Side-chain recognition between a minibinder and 4-oxalocrotonate tautomerase

The target was a 4-oxalocrotonate tautomerase from Bacilli, possibly a single domain of the protein. Its site was mostly helical. Charged residues, including Glu32, Arg86, Lys89, Glu90 and the loop residue Asp34, lay alongside nonpolar Ile93, Ala94 and Met103 and polar Asn31, Thr97 and His98.

Target sequence: MPFVRIEYMKEAHDSKNLNKISKTIQQTLINEFDVPNKDYFQVFQSHEAHEFFYDDSYFLNSKRSNKLLYIYVTLAPGRSKAKKLRFYKELSIALSTHCGIQMEDIFILLVETERENWSFGNGLAQALEGGIPIEK

Starting binder sequence: GFTYDDYLELRRRMRAAVRAGRLRNKADARRLVRRFLREKLGDGAERRELVALFRRALDEVKSDELGEEDADNVAFDFFDALLELRRRNQ

Predicted complex (target, then binder):
């Protein structure tokens, strides 16, 4: 149950590259987190340069560029620390290989939230057992 | 040569083999990978080099029994080592 938000600087990535980025993120979620193929929910938002802030080297030995991607993945809990650490490496390699994005420009934040916090529509919490919200 | 997409396919095959009970230990992993690398690279120096690289990653696993997470970790460590080797040879 991942929901992905991708924030980037306007004109840093063209629509062809954004499409590849979207598919690459999704395939990595499938490979590393066993995400079902149809569980594909992402939004991309561009920002003007005066609304997009980053330090160019914090925690790095080299530099970020204006092609920086902030990648926020909200997902259900239950993945091990080892799986999460591998996901960071796998996604960075995949984006570099398939999309030409330098690894310094790949910023990842995972946010876990319980299955009851997800409503895919119709006012239901489909991730609960039976696909019907449990009344308390 | 051996690409990231080849590595992803290897990962997928290893996971499927573990889930089906066809990959349970180091010997099973070695057989699967030797066959896979022959399919991708044919016989030759590159295949032999990658088989050796995979064996080194596999040797770091303490248990002879391999679960799905062990298989994932070994495959990743193998590919990470290959990327490091390629970087040094630049």
């Amino acid at each position: 149950m991942p929901f992905v938000r991708i924030e980037y600087m306007k004109e840093a990535h063209d629509s062809k590259n954004l499409n590849k980025i979207s598919k690459t993120i999704q395939q990595t979620l499938i490979n590393e987190f066993d995400v079902p193929n149809k569980d594909y929910f992402q939004v991309f938002q561009s920002h003007e340069a005066h609304e997009f802030f980053y330090d160019d080297s914090y925690f790095l030995n080299s530099k970020r560029s204006n092609k920086l991607l902030y990648i926020y993945v909200t997902l259900a809990p239950g993945r091990s620390k080892a799986k999460k650490l591998r996901f960071y490496k796998e996604l960075s390699i995949a984006l570099s290989t398939h999309c030409g994005i330098q690894m310094e420009d790949i910023f990842i934040l995972l946010v876990e939230t319980e299955r009851e916090n997800w409503s895919f529509g119709n006012g239901l919490a489909q991730a609960l057992e039976g696909g019907i919200p449990i009344e308390k | 040569g051996f690409t990231y997409d080849d590595y992803l396919e290897l990962r997928r095959r290893m996971r499927a083999a573990v889930r089906a009970g066809r990959l349970r230990n180091k010997a099973d992993a070695r057989r699967l990978v030797r066959r896979f690398l022959r399919e991708k690279l044919g016989d030759g120096a590159e295949r032999r080099e990658l088989v050796a690289l995979f064996r080194r990653a596999l040797d770091e696993v303490k248990s002879d029994e391999l679960g799905e997470e062990d298989a994932d970790n070994v495959a990743f460590d193998f590919f990470d080592a290959l990327l490091e080797l390629r970087r040094r040879n630049q």

All structures and gains or losses in binding described here came from computation, not from measurement. Each variant was made from, and compared with, the best design so far, called the reference. The first reference, the 90-residue starting binder, had no reliably predicted position on the target.

The first variant carried Phe76→His in the binder's fourth helix, where no contacts could yet be assigned. It underperformed in silico and was set aside. Its placement also remained uncertain, leaving no structural explanation.

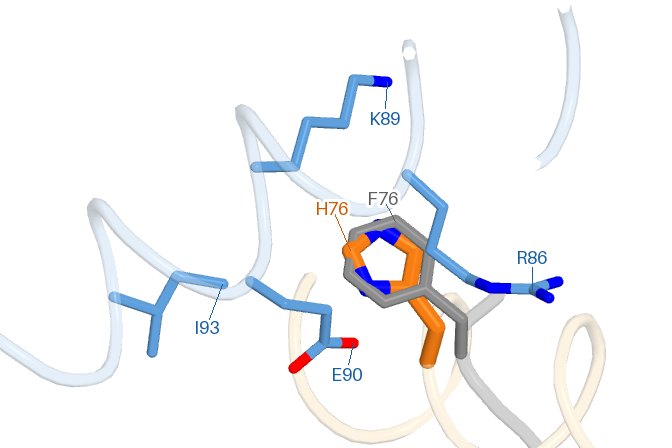
Phe76→His near target Arg86, Lys89, Glu90 and Ile93, with the old side chain in gray, the new in orange and target residues in blue. Dashes in these pictures mark polar contacts in a single prediction; some don't hold up in repeat predictions, and the text doesn't count them.

Leu83→Asn, in the same helix, likewise replaced a residue with no known partners. Predicted binding was weaker. Neither design docked convincingly, so the loss of nonpolar surface was only a possible cause.

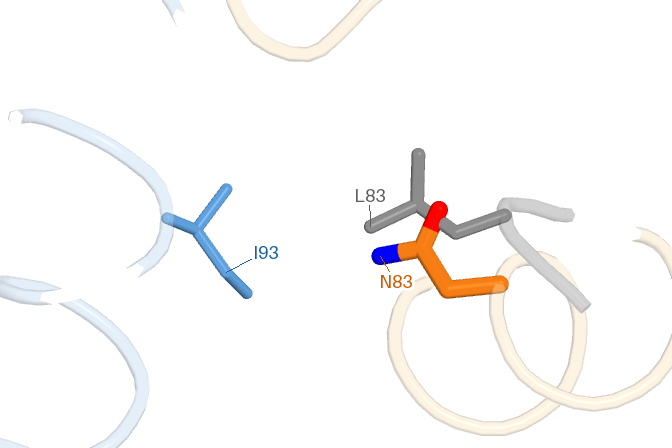
Leu83→Asn near target Ile93.

Asn73→Gln lengthened another fourth-helix side chain of unknown contacts. This variant outperformed the starting binder in silico and became the reference. Gln73 donated or accepted a hydrogen bond with target Arg86, suggesting that the extra methylene brought its amide within reach.

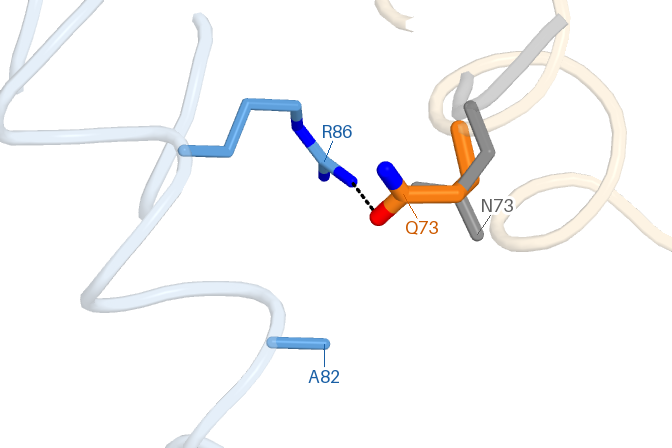
Asn73→Gln near target Ala82 and Arg86.

The next variant combined Asn25→Thr in a loop, Glu49→Leu in the third helix, and Glu68→Arg and Phe76→His in the fourth. Asn25 and Glu49 had no lasting target contacts, Glu68 sat near the like-charged target Asp34, and Phe76 rested against target Arg86, Lys89 and Glu90. Predicted binding was stronger, and all four changes were kept. Arg68 formed a salt bridge with Asp34, while His76 still lay against Arg86 and Lys89 and hydrogen-bonded to Glu90. Thr25 and Leu49 did not engage the target. Turning repulsion into attraction plausibly helped, but no change could be credited alone, and His76 had fared poorly in the starting binder.

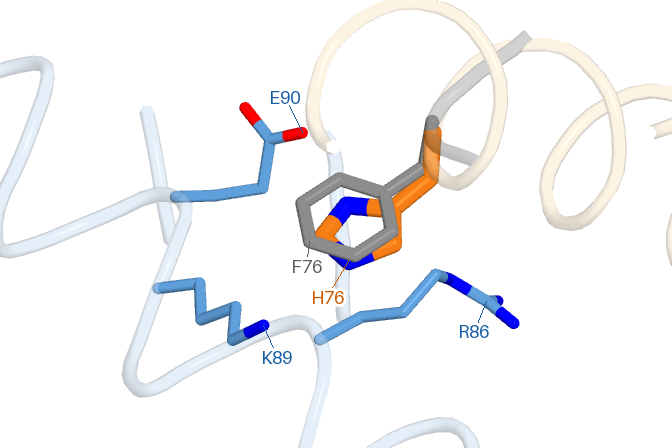
Phe76→His near target Arg86, Lys89 and Glu90.

Tyr7→Phe and Arg15→Trp, in the first helix, came together with Arg68→His and Glu69→Lys, in the fourth. Tyr7 had touched and hydrogen-bonded to target Glu90, and Arg15 had bonded to the backbone of target Asn31. Arg68 had paired with target Asp34, and Glu69 with target Arg86 while leaning on target Lys83. The variant underperformed badly in silico and could not be placed reliably. Several polar links were disturbed at once, so their shares of the loss were unknown.

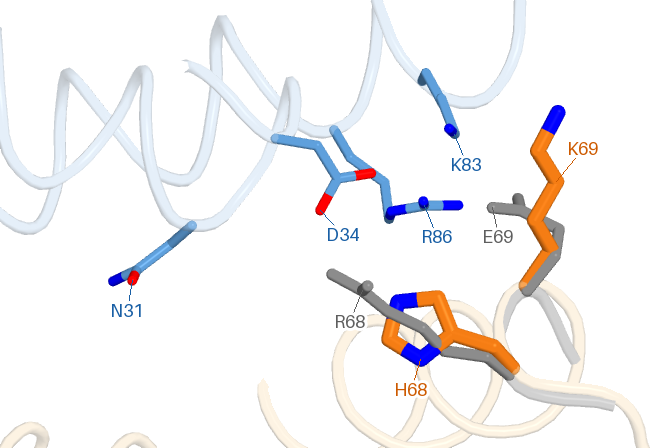
Glu69→Lys and Arg68→His overlaid on the reference pose, near target Asn31, Asp34, Lys83 and Arg86.

Another variant joined Asp5→Asn, Leu8→Met and Arg11→Tyr in the first helix with Glu69→Gln. Asp5 had hydrogen-bonded to target His98, and Leu8 had grazed target Asn31 and His98. Arg11 had formed salt bridges with target Glu32 and Glu90, despite the nearby positive charge of target Arg86, Glu69's partner. Predicted binding fell sharply, and no dependable pose emerged. Removing the salt-bridging charges was a plausible cause.

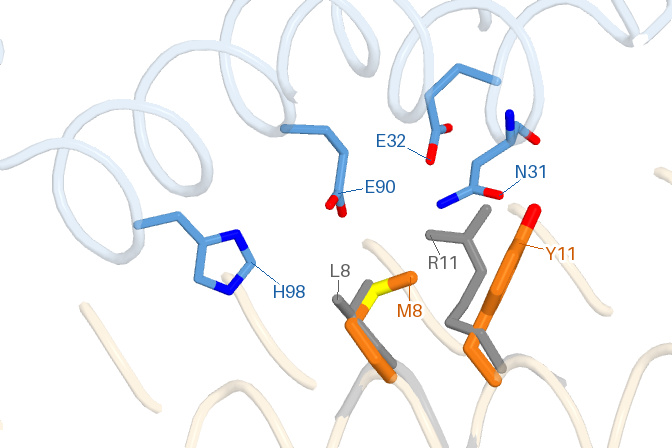
Arg11→Tyr and Leu8→Met overlaid on the reference pose, near target Asn31, Glu32, Glu90 and His98.

Arg11→His altered only the residue bridging target Glu32 and Glu90. Much weaker binding was predicted, with no clear docking position. Histidine, shorter and mostly neutral, probably could not serve both carboxylates.

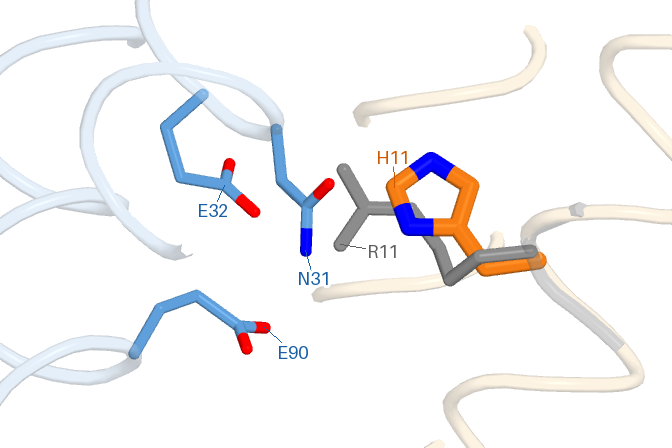
Arg11→His overlaid on the reference pose, near target Asn31, Glu32 and Glu90.

Glu69→Ile put a branched hydrocarbon in place of the acid that met target Lys83 and Arg86. In silico, it underperformed by a wide margin. Ile69 made no steady contact, and target Asp34 exchanged binder Arg68 for binder Arg15 as its partner. The lost salt bridge to Arg86 may therefore have helped hold the binder in register.

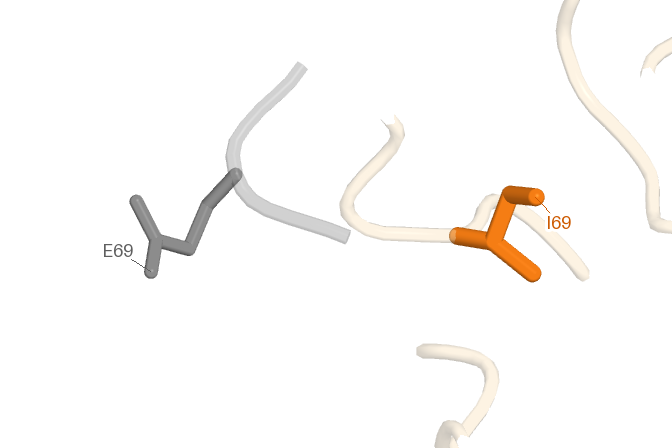
Glu69→Ile with the reference binder overlaid on the variant's pose, and no target residue close enough to be drawn.

Arg11→Tyr was then tried alone, again replacing the partner of target Glu32 and Glu90. Predicted binding was far weaker and the pose indeterminate. This change was thus damaging even without its earlier companions, suggesting that bulk and a hydroxyl could not substitute for positive charge.

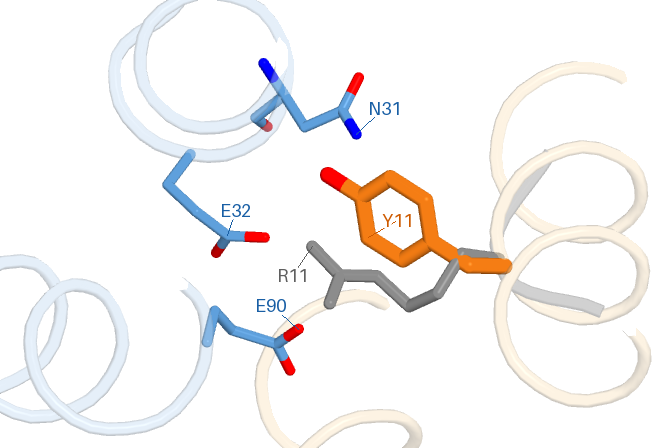
Arg11→Tyr overlaid on the reference pose, near target Asn31, Glu32 and Glu90.

Tyr4→Val changed a first-helix residue that lay across target Ile93, Ala94, Thr97 and His98 and hydrogen-bonded to Glu90, including its backbone. The variant greatly underperformed in silico and lacked a trustworthy pose. Valine was probably too short to cover this patch, and its side chain could not form hydrogen bonds.

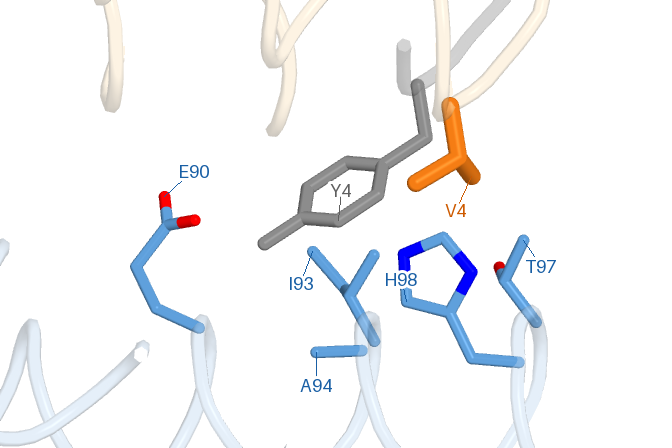
Tyr4→Val near target Glu90, Ile93, Ala94, Thr97 and His98.

Tyr7→Asn exchanged the ring and hydroxyl that engaged target Glu90 for a small amide. Predicted binding weakened. Asn7 held no persistent contact, so polarity apparently was not enough without reach.

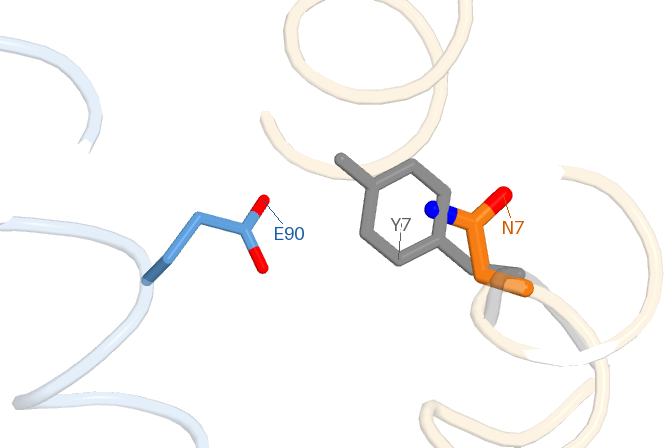
Tyr7→Asn near target Glu90.

Leu83→Phe enlarged a residue now resting on target Ile93. It outperformed the reference in silico and replaced it. Phe83 touched both Ile93 and Met103, probably covering this nonpolar patch more fully, consistent with the poor showing of asparagine here. Elsewhere, binder Phe79 met target Ile93 and binder Glu84 paired with target Lys89. Binder Arg11 no longer sat close to target Arg86, and binder Glu69 left target Lys83, so a small repositioning may also have contributed.

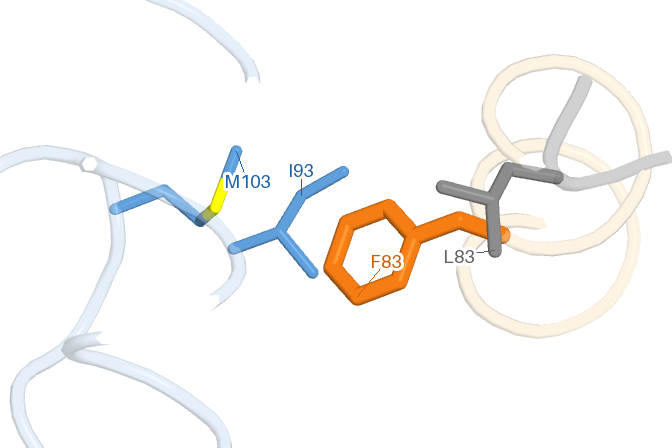
Leu83→Phe near target Ile93 and Met103.

Asp80→Val, in the fourth helix, removed an acid that lay against target Lys89 and formed a salt bridge with it. Stronger binding was predicted, and this variant became the reference. Val80 kept the packing without the charge. Valine may have suited the hydrocarbon stem of the lysine, and the salt bridge may have been expendable because binder Glu84 also paired with Lys89.

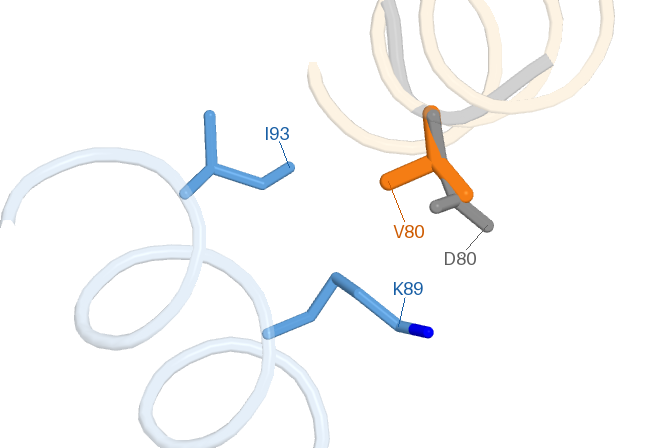
Asp80→Val near target Lys89 and Ile93.

Arg47→Glu and Asp59→Glu, in the third helix, were combined with Asp72→Glu and Gln73→Asp, in the fourth. The first two positions had no stable target contact, Asp72 had brushed target Arg86, and Gln73 had lain against that arginine and hydrogen-bonded to it. Predicted binding dropped steeply, and the placement became uncertain. Added negative charge near Arg86 brought no evident benefit. Shortening residue 73 may have mattered, but it was not tested separately.

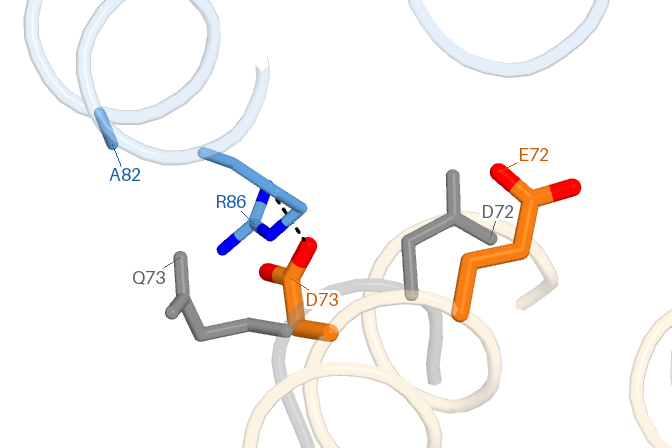
Gln73→Asp and Asp72→Glu near target Ala82 and Arg86.

Arg15→Val accompanied Phe79→Pro, Phe83→Pro and Arg87→Ile in a further variant. Arg15 had bonded to the target's Asn31 backbone, and Phe83 had covered target Ile93 and Met103. Phe79 had only skimmed Ile93, and Arg87 target Met103 and Glu104. The combination underperformed severely in silico, with no settled pose. Prolines could well have disrupted the fourth helix, though the other changes may have added to the loss.

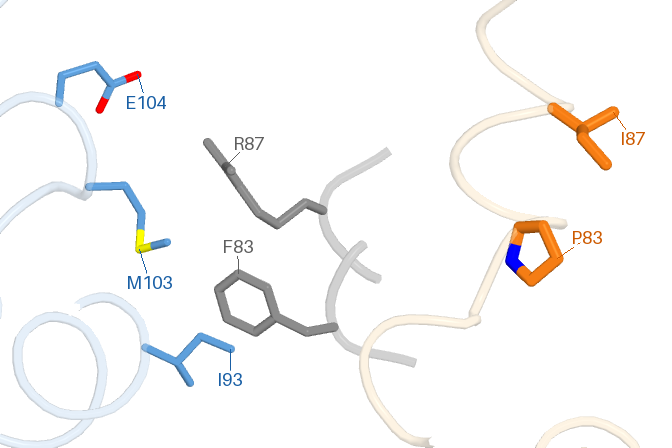
Phe83→Pro and Arg87→Ile overlaid on the reference pose, near target Ile93, Met103 and Glu104.

Tyr4→His placed a smaller ring where tyrosine had bonded to target Glu90 and spanned Ile93, Ala94, Thr97 and His98. Predicted binding was essentially unchanged, and the reference stayed. His4 touched target Ala94 and hydrogen-bonded to His98, while binder Asp5 lost its bond to His98 and binder Glu84 its bridge to target Lys89. A polar ring apparently could compensate where valine could not, though the reduced contacts did not fully explain the tie.

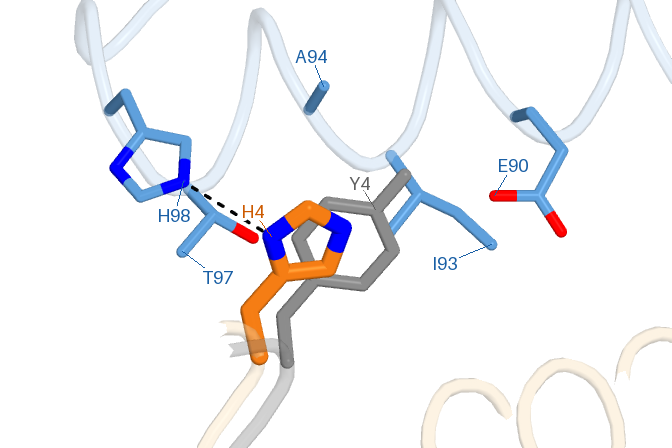
Tyr4→His near target Glu90, Ile93, Ala94, Thr97 and His98.

Arg11→Gln offered target Glu32 and Glu90 a flexible, neutral amide in place of their salt-bridge partner. Binding was predicted to be far weaker, and the binder found no reliable position. As with histidine and tyrosine, the likely deficit was a long, positively charged side chain.

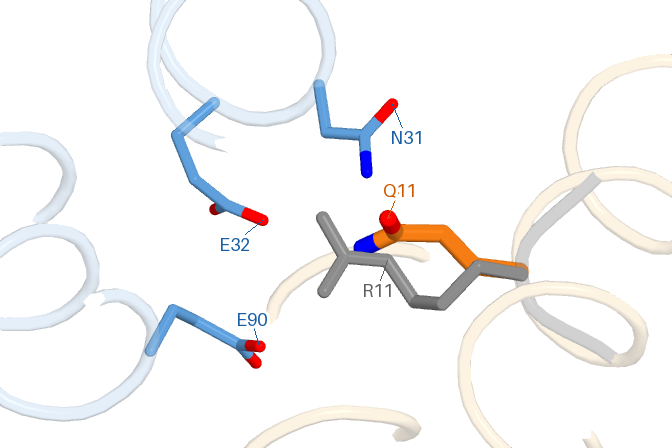
Arg11→Gln overlaid on the reference pose, near target Asn31, Glu32 and Glu90.

Tyr4→Met, Asp5→Glu, Glu69→Asp and Val80→Ile were made together. On the target, Tyr4 had covered the patch from Glu90 to His98, Asp5 had bonded to His98, Glu69 had paired with Arg86, and Val80 had rested on Lys89. The variant underperformed heavily in silico and had no well-defined pose. Charges were conserved, which pointed to side-chain length, shape or the lost ring without singling out any change.

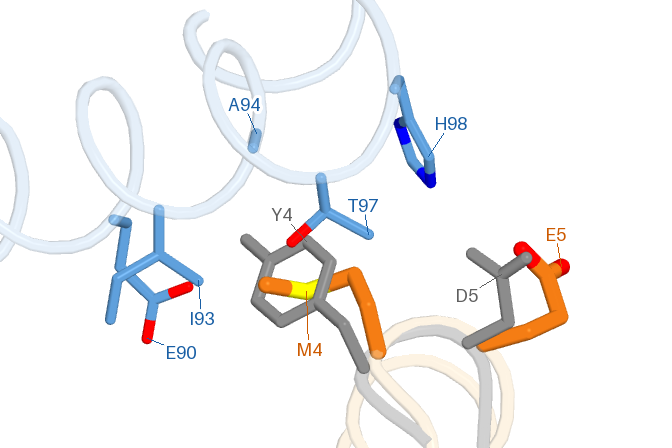
Tyr4→Met and Asp5→Glu overlaid on the reference pose, near target Glu90, Ile93, Ala94, Thr97 and His98.

Arg15→Ile replaced the hydrogen-bond donor to the backbone of target Asn31. The result was weaker predicted binding. Ile15 had no regular contact with the target, presumably because it lacked both the length and the donor groups.

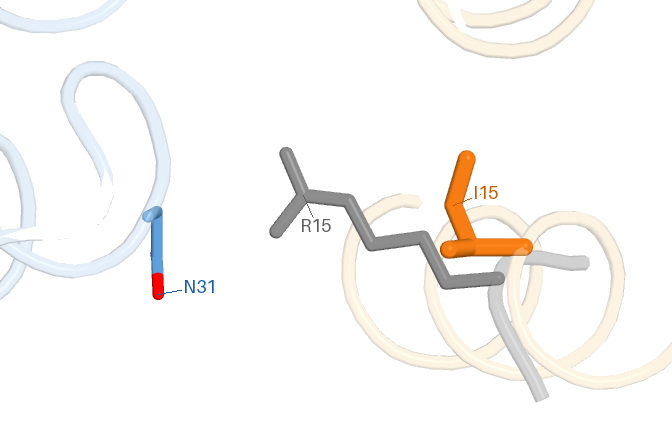
Arg15→Ile near target Asn31.

The best design overall was the Asp80→Val variant, which also carried Asn25→Thr, Glu49→Leu, Glu68→Arg, Asn73→Gln, Phe76→His and Leu83→Phe. It far outperformed the starting binder in silico, and its interface was predicted with confidence.

Final binder sequence: GFTYDDYLELRRRMRAAVRAGRLRTKADARRLVRRFLREKLGDGAERRLLVALFRRALDEVKSDELGREDADQVAHDFFVALFELRRRNQ

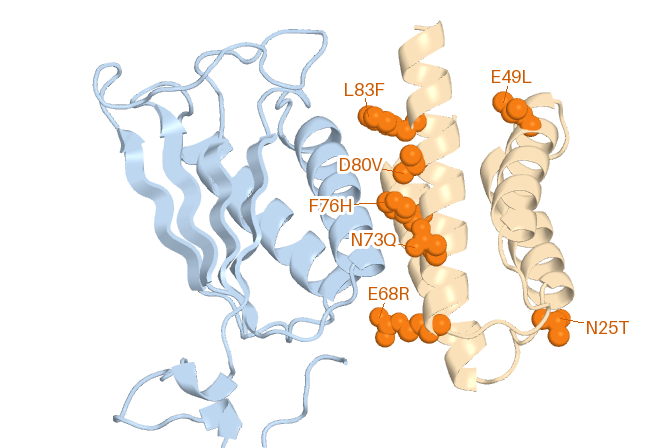
The final complex, with the target in pale blue, the binder in pale orange and side chains that differ from the start as orange spheres.

The predictions favored an interface carried by the binder's first and fourth helices. On the first, they favored arginine at 11 between target Glu32 and Glu90, a polar ring at 4 near target Ala94 and His98, tyrosine at 7 reaching target Glu90, and a long donor at 15 for the target's Asn31 backbone. On the fourth, they favored glutamate at 69 and glutamine at 73 facing target Arg86, valine at 80 against target Lys89, and phenylalanine at 83 over target Ile93 and Met103. Binder Asp5, Arg68, His76 and Glu84 added polar links to target His98, Asp34, Glu90 and Lys89, respectively, although their individual worth in the final design was not established. The predictions disfavored neutral replacements at binder position 11, a hydrocarbon at 69, short side chains at 4, 7 and 15, a small polar residue at 83 and, less certainly, prolines in the fourth helix.